Variants of a helical minibinder against NimB

The starting design was a 69-residue minibinder with three helices, modelled with its second helix lying against NimB, a 5-nitroimidazole antibiotic resistance protein from Pseudomonadota. Every structure and binding effect described here was predicted by computation, and none was measured.

The NimB target: MKVILDRCKIVSYAMWDGEKPYAVIMNFGYEFTPEGKLRLYSHSALDGKKVSIIRGICNKVAAIMECGERVVIDPEIPCKSGSAFQSIMANGTMKILQGSEARHALEVFYRHQTGVVPSFPEGAENFVTMFCLECDEYSCKICVK

The starting binder: NEEAERRIIRKINRMLDRVAKGEYIDEDETAMVRLMLLDAEQQIKIRGEDMKNFQEIARLARKLLKKLQ

In silico complex, binder last:
């Protein structure tokens, strides 16, 4: 589980815009709460469709991430060829963070994306909308071919 | 660490190349560049002016953000 999370840099979120599904690919950071719950942190612009959905329409979100995809070719038996990959699927409630929680999430996000432990000035968290998906359920899949 | 700092430099240079080709840089990517600049400026302030990689990150990020306005 954690190995997959550490390898992945992007996640796909599935949301409900009130009329139809809406899917978006975002960068993420992650951590586990002391109670062992998975949180995914992502940011976007201060306004937009994602913000409108989470704030006022529906905050139930599914997340999928995949990494390590590789096509495995069997040169003698082509139908045994396939994709190897690692994935995590999660469902939860997404919220918009404020203040110190947003700042913490931003630091976690940045460290995951860059590997740099950040040293942001005060107010850096105000340039983005910081989302937190608190995962109620999650599972991982490893497809080896 | 310095390898992570070098990766940031390469990322910004790749984004500058994309802009030079007329490719779109979205709002989330722009926000990430702004965060890279804010971090680099603060790192220089706290750790000193001789932080070569953070100096380069700040220089490249400013250049890119100017082009995105």
């Amino acid at each position: 589980m954690k190995v997959i999370l550490d390898r992945c840099k992007i996640v796909s979120y599935a949301m409900w815009d009130g009329e139809k599904p809406y899917a978006v690919i975002m960068n993420f950071g992650y951590e586990f709460t002391p109670e062992g719950k998975l949180r995914l942190y992502s940011h976007s612009a201060l306004d937009g469709k994602k913000v409108s959905i989470i704030r006022g329409i529906c905050n139930k979100v599914a997340a999928i991430m995949e990494c390590g995809e590789r096509v495995v070719i069997d040169p003698e038996i082509p139908c045994k060829s396939g994709s190897a990959f690692q994935s995590i699927m999660a469902n939860g409630t997404m919220k918009i963070l404020q203040g110190s929680e947003a700042r913490h999430a931003l630091e976690v996000f940045y460290r995951h994306q860059t590997g740099v432990v950040p040293s942001f000035p005060e107010g850096a968290e105000n340039f983005v909308t910081m989302f937190c998906l608190e995962c109620d359920e999650y599972s991982c899949k490893i497809c080896v071919k | 660490n310095e390898e992570a700092e070098r990766r940031i430099i390469r990322k910004i240079n790749r984004m500058l190349d994309r802009v030079a080709k007329g490719e779109y840089i979205d709002e989330d990517e722009t926000a990430m560049v702004r965060l890279m600049l804010l971090d680099a400026e603060q790192q220089i302030k706290i750790r000193g002016e001789d932080m070569k990689n953070f100096q380069e990150i700040a220089r490249l990020a400013r250049k890119l953000l100017k082009k995105l306005q």

At one end of helix 2, binder Asp28 met Ser44, Ala45 and Lys50 of the target. Further along, binder Met32, Leu35 and Met36 faced a largely hydrophobic surface that included target Leu106, Phe109, Tyr110 and Phe120, while binder Arg34 and Leu38 reached target Phe127. Binder Asp39, Gln42 and Gln43 followed the target loop from Val117 to Pro121. The other helices added Ala4, Ile8 and Phe54, which lay against the target's Thr114 to Val116 stretch. Each design below carried one edit and was compared with its parent, the best design up to that point.

F54L, in helix 3, ranked far lower than the starting design. Phe54 had rested against target Val116, and with leucine there the binder could not be placed reliably. Leucine is still hydrophobic but lacks the reach and flat face of the ring, which may have mattered for covering Val116 or for holding the binder's own helices together.

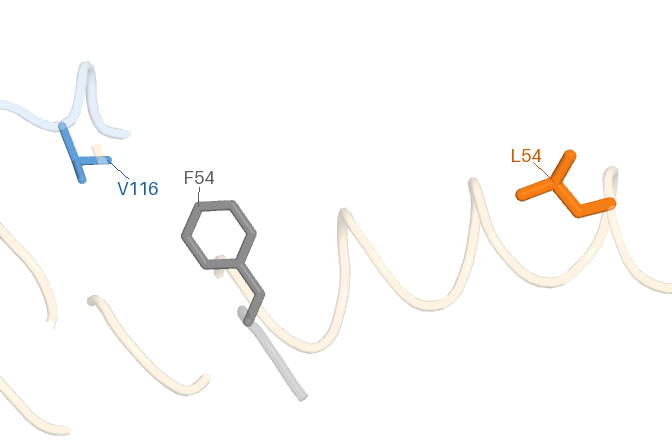
F54L laid onto the parent's pose beside target Val116, with the old side chain in gray, the new one in orange and target residues in blue. Only one of the repeated predictions is pictured each time, with dashes for its possible hydrogen bonds; only those that persist from model to model count as bonds in the text.

A4T, in helix 1, ranked higher, and this design became the parent. Threonine touched target Gly115 just as alanine had, so the local contacts did not explain the gain. Over on helix 2, binder Gln43 picked up a hydrogen bond to target Ser119, though any link to the edit would have been indirect.

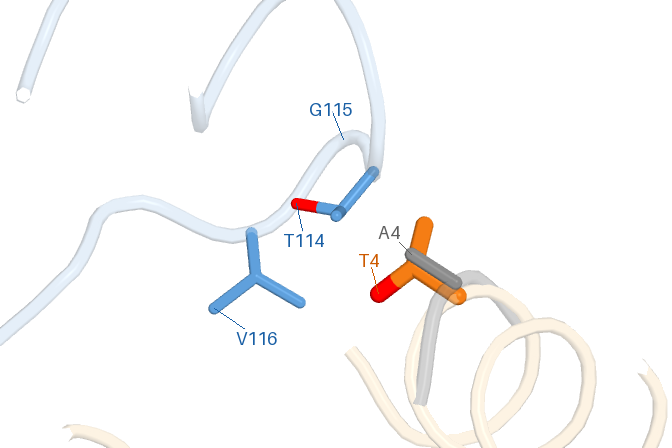
The A4T edit beside target Thr114, Gly115 and Val116.

With Q43V, the design ranked far lower. Gln43 had lain along the target loop, hydrogen bonding to Ser119 and to the backbone of Val117, whereas the valine variant had no dependable binding mode. An exposed loop backbone offers polar groups that a glutamine amide can satisfy, and a short, nonpolar valine presumably left them without a partner.

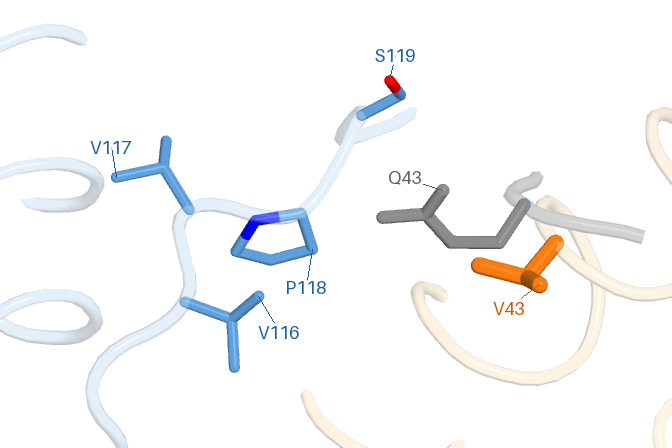
Q43V with the target loop from Val116 to Ser119.

L35M, in the middle of helix 2, ranked lower than the parent. Methionine kept leucine's contacts with target Leu106, Tyr110 and Phe120 and also reached Phe127, while binder Gln43 lost its hydrogen bond to target Ser119. The extra reach did not pay, perhaps because a flexible methionine costs more to hold in place than a compact leucine.

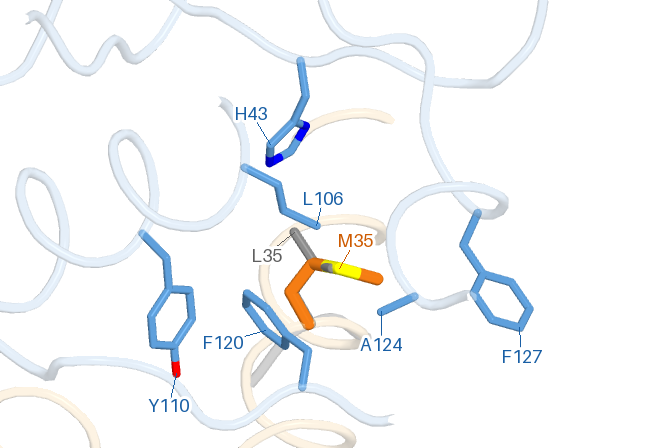
L35M among target Leu106, Tyr110, Phe120 and Phe127.

L35F ranked far lower. Where leucine had nestled among target Leu106, Tyr110 and Phe120, phenylalanine gave no convincing complex. Aromatic neighbours can make another ring look attractive, but this one was probably too large and rigid for the space between them.

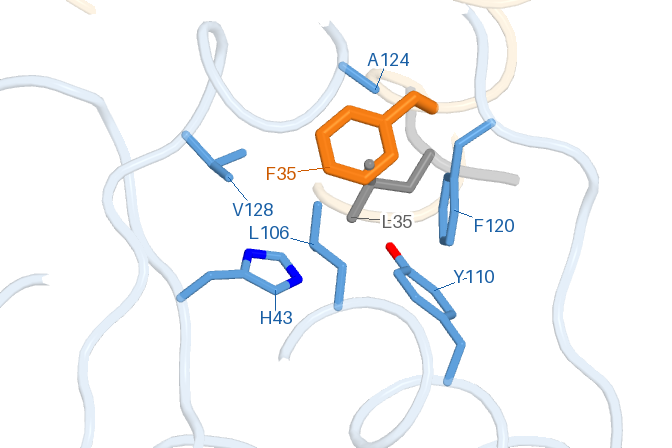
L35F with target His43, Leu106, Tyr110 and Phe120.

The E27Y design, edited near the start of helix 2, ranked lower. Glu27 had only grazed target Ala45, and tyrosine found no lasting partner on the target. Its neighbour, binder Asp28, lost both its contact with target Ser44 and its hydrogen bond to the Ala45 backbone. This suggested that a bulky residue at the rim could do harm by unsettling the contact next door.

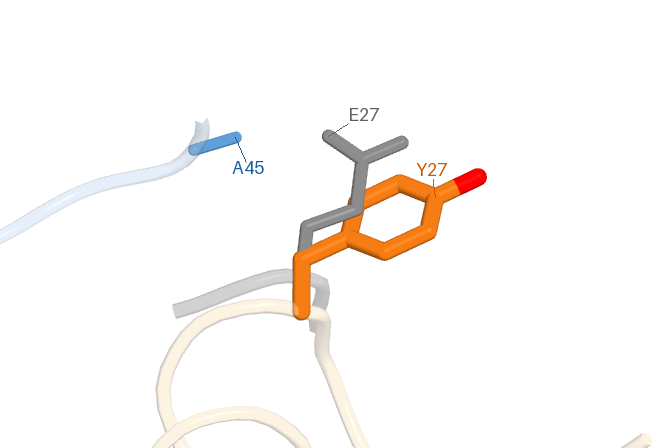
The E27Y edit near target Ala45.

I8L, in helix 1, ranked about level with the parent and was not kept. Isoleucine had touched target Thr114 and Val116, while leucine touched only Thr114. The position apparently tolerated a differently shaped aliphatic side chain, even without the Val116 contact.

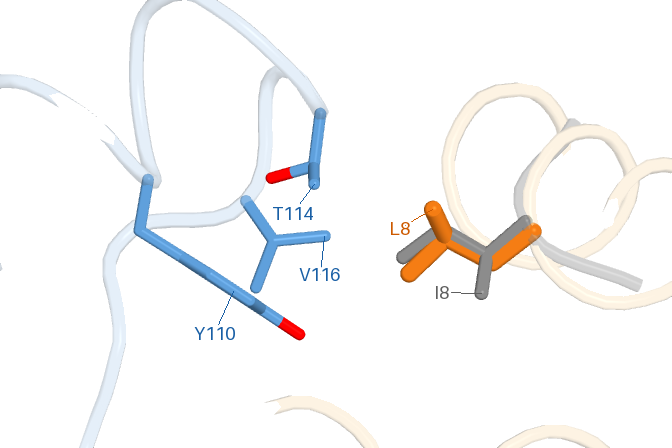
I8L alongside target Tyr110, Thr114 and Val116.

D39T put the design far lower in the ranking. Asp39 had sat against target Tyr110, Pro118 and Phe120 and made a hydrogen bond to the backbone of Ser119. With threonine, the binder's position became uncertain. Threonine is polar too, but its hydroxyl may have fallen short of that backbone, and its branching next to the main chain is poorly suited to a helix.

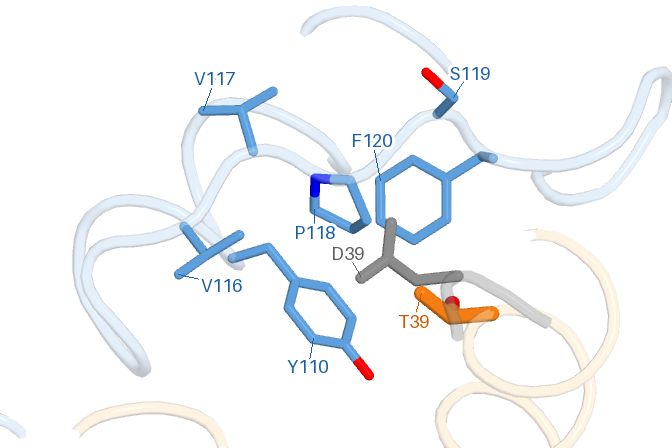
D39T with target Tyr110, Pro118, Ser119 and Phe120.

M32Y also ranked far lower. In the parent, Met32 lay against the rings of target Phe109 and Tyr110, and no well-defined complex emerged once it was replaced. Methionine can bend to follow an aromatic surface, whereas tyrosine brings a stiff ring and a hydroxyl that this spot probably could not accommodate.

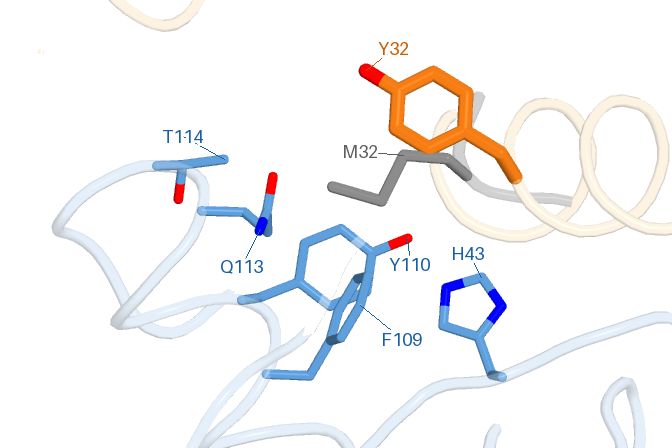
M32Y facing target Phe109, Tyr110 and Gln113.

The design carrying D39R ranked far lower than the parent. Aspartate's close fit between target Tyr110 and the loop gave way to a model with no trustworthy placement. Arginine is much longer and reverses the charge, and either change could have prevented the hydrogen bond to the target's Ser119 backbone.

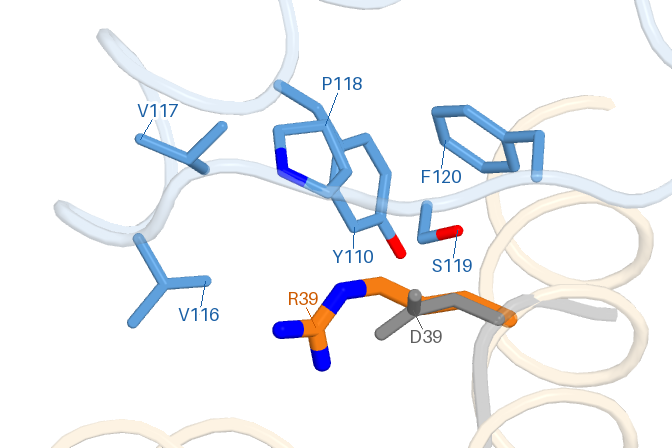
D39R beside target Tyr110 and the loop from Val116 to Phe120.

L35E ranked far lower as well. Leucine had been surrounded by target Leu106, Tyr110 and Phe120, and the glutamate variant did not settle into a clear pose. The likely cause was the cost of stripping water from a carboxylate and burying it among mostly nonpolar side chains.

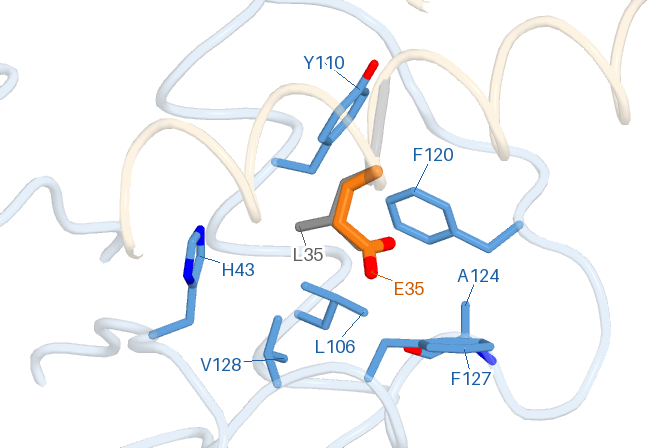
L35E laid onto the parent's pose among target Leu106, Tyr110 and Phe120.

Q42Y, toward the far end of helix 2, ranked far lower. Gln42 had touched target Ser119 and Pro121, and tyrosine kept those contacts while adding Phe120. The contacts therefore did not explain the drop, and touching more of the loop was evidently not enough to improve the predicted binding.

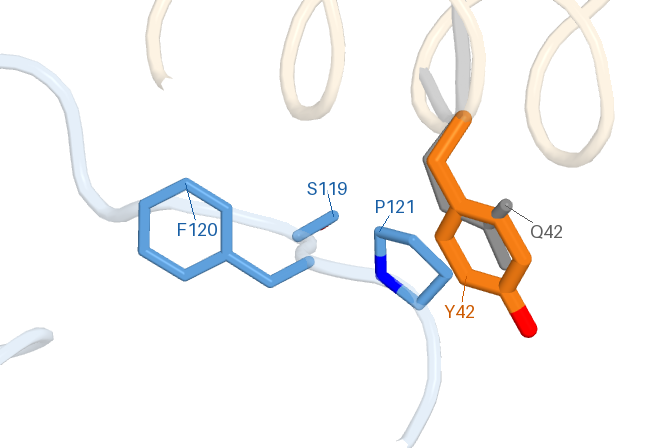
Q42Y against target Ser119, Phe120 and Pro121.

At the same position, Q42T ranked far lower too. This time there was no reliable pose to compare with glutamine's contacts at target Ser119 and Pro121. Threonine may have been too short to span the gap to the loop, or less comfortable in the helix.

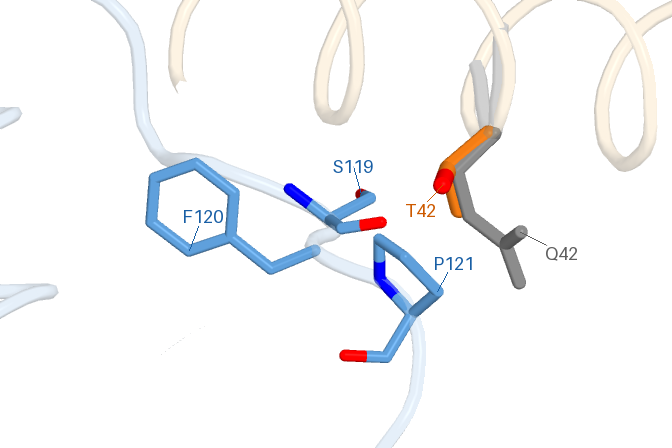
Q42T laid onto the parent's pose near target Ser119, Phe120 and Pro121.

D28T left the design ranked far lower than its parent. Asp28 had touched target Ser44, hydrogen bonded to the Ala45 backbone and formed a salt bridge with Lys50. The threonine variant could not be positioned with confidence. A neutral hydroxyl cannot replace a carboxylate in a salt bridge, so the edit plausibly removed the anchor at this end of the helix.

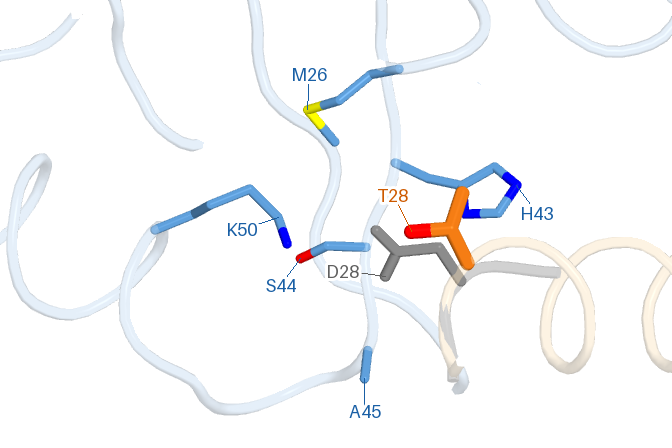
D28T laid onto the parent's pose with target Ser44, Ala45 and Lys50.

L35V ranked lower. Valine still met target Leu106, Tyr110 and Phe120. Elsewhere, binder Met32 gained a contact with target His43, and binder Gln43 lost its hydrogen bond to target Ser119. Being a carbon smaller, valine probably filled the hollow less completely. As with methionine, a nonaromatic hydrophobic replacement cost less than a ring or a charge, but did not match leucine.

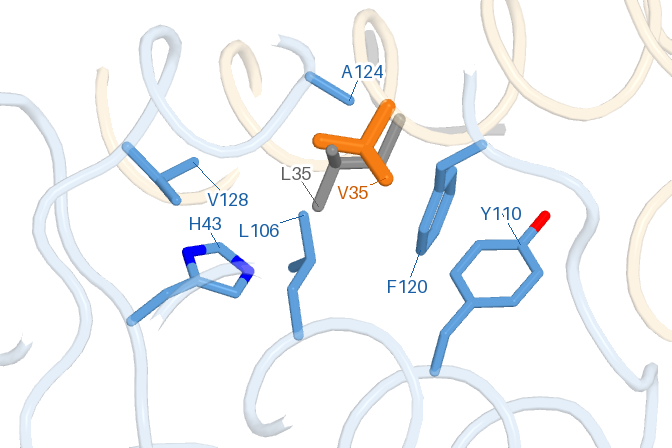
L35V among target His43, Leu106, Tyr110 and Phe120.

Q42H ranked higher and was carried forward, so the parent now held A4T/Q42H. Histidine kept glutamine's contacts with target Ser119 and Pro121, added Phe120, and hydrogen bonded to both the backbone and the side chain of Ser119. Binder Gln43 meanwhile gave up its own hydrogen bond to that serine. Tyrosine had touched the same target residues without forming such bonds, so the gain probably came from a compact ring whose nitrogens were well placed for the loop.

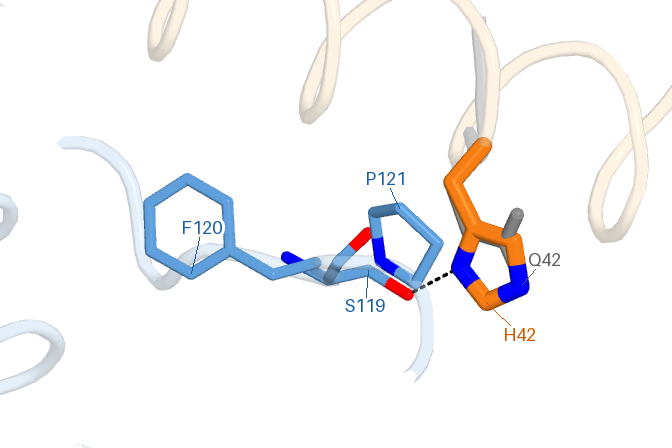
Q42H with target Ser119, Phe120 and Pro121.

D39N left the ranking essentially unchanged, and the parent kept its aspartate. Asparagine preserved the contacts with target Tyr110, Pro118 and Phe120 and the hydrogen bond to the Ser119 backbone, and added a hydrogen bond to Tyr110. Since asparagine is neutral and nearly the same shape as aspartate, size and hydrogen-bonding geometry seemed to matter more here than negative charge.

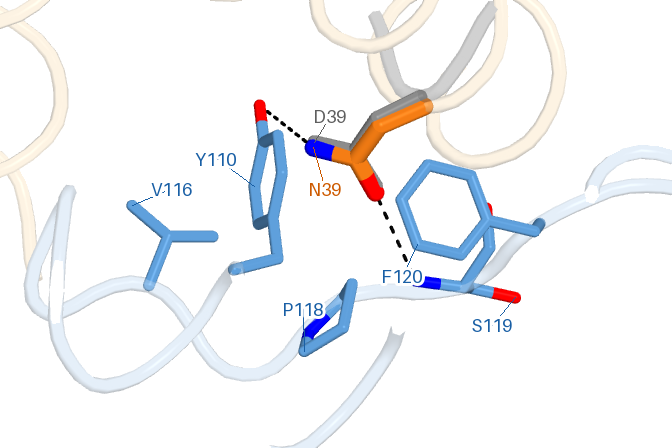
D39N next to target Tyr110, Pro118, Ser119 and Phe120.

With D39Y, the design ranked far lower. Aspartate had fitted against target Tyr110 and the loop, but tyrosine yielded no credible arrangement of the two proteins. Asparagine had shown that the charge could be spared, which made the ring's bulk and the loss of a short hydrogen-bonding group the likelier causes.

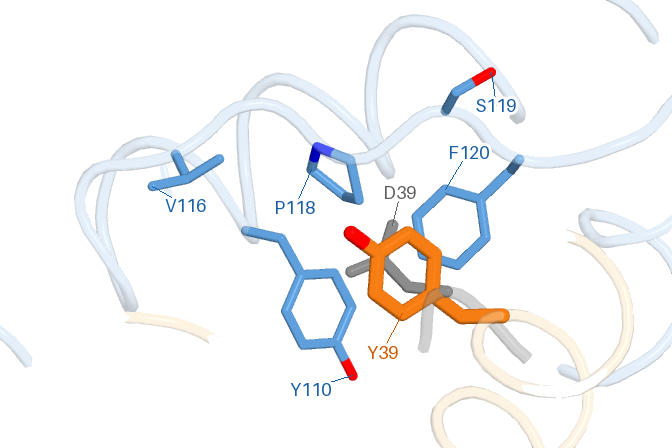
D39Y with target Tyr110, Val116, Pro118, Ser119 and Phe120.

T4A, which restored the starting residue in helix 1, ranked higher and was kept. Alanine and threonine both touched target Gly115, so the contacts again offered no explanation. Threonine had come out ahead when the binder carried Gln42, and alanine did so with His42. The preference may have depended on that context, or may have reflected variation between predictions.

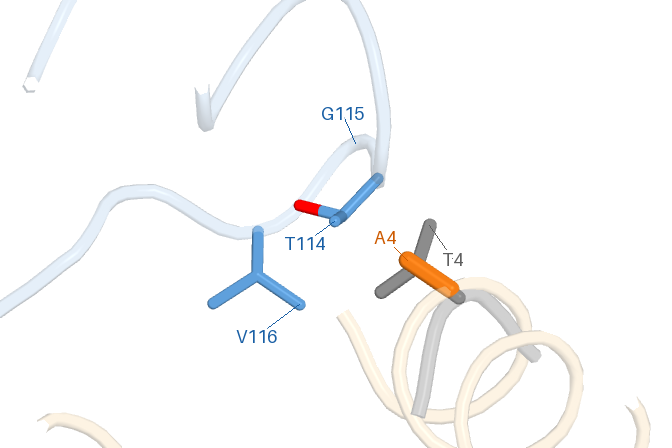
The T4A edit beside target Thr114, Gly115 and Val116.

That design was the best overall: NEEAERRIIRKINRMLDRVAKGEYIDEDETAMVRLMLLDAEHQIKIRGEDMKNFQEIARLARKLLKKLQ

It ranked far higher than the starting design, and its interface was predicted with confidence. Because the edits at position 4 cancelled, Q42H was its only difference from the start, and the net gain in predicted binding belonged to that histidine.

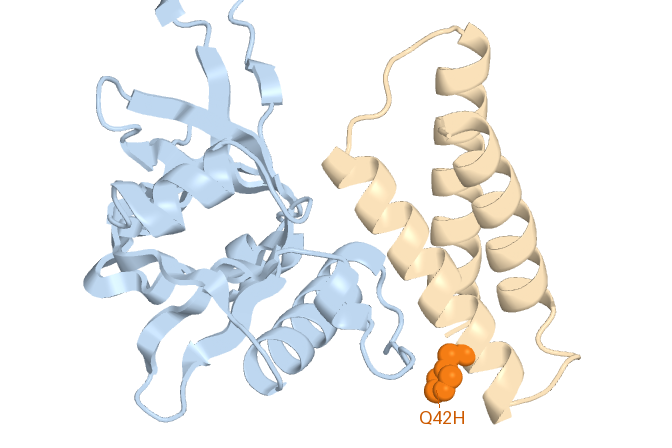
The whole final complex, with the target in pale blue, the binder in pale orange and the side chain changed by Q42H as orange spheres.

Against this face of NimB, the predictions favored a helix with a closely fitted hydrophobic middle and polar anchors on either side. In the middle, they preferred leucine at binder position 35, among target Leu106, Phe120 and their neighbours, and a pliable methionine at 32 against target Phe109 and Tyr110. Binder Met36 and Leu38 extended that surface but were never varied. At one end, the preference was for aspartate at binder position 28, paired with target Lys50 and the Ala45 backbone. At the other, it was for side chains that hydrogen bond to the target loop: aspartate or asparagine at binder position 39 and histidine at 42 for target Ser119, and glutamine at binder position 43 for the target's Val117 backbone.

Outside helix 2, the predictions favored phenylalanine over leucine at binder position 54, accepted isoleucine or leucine at 8, and made no consistent choice between alanine and threonine at 4. They disfavored tyrosine at 27, 32, 39 and 42, phenylalanine or glutamate at 35 (and, less severely, methionine or valine), and arginine at 39. They also went strongly against short, branched replacements for the polar contacts, whether threonine at 28, 39 and 42 or valine at 43.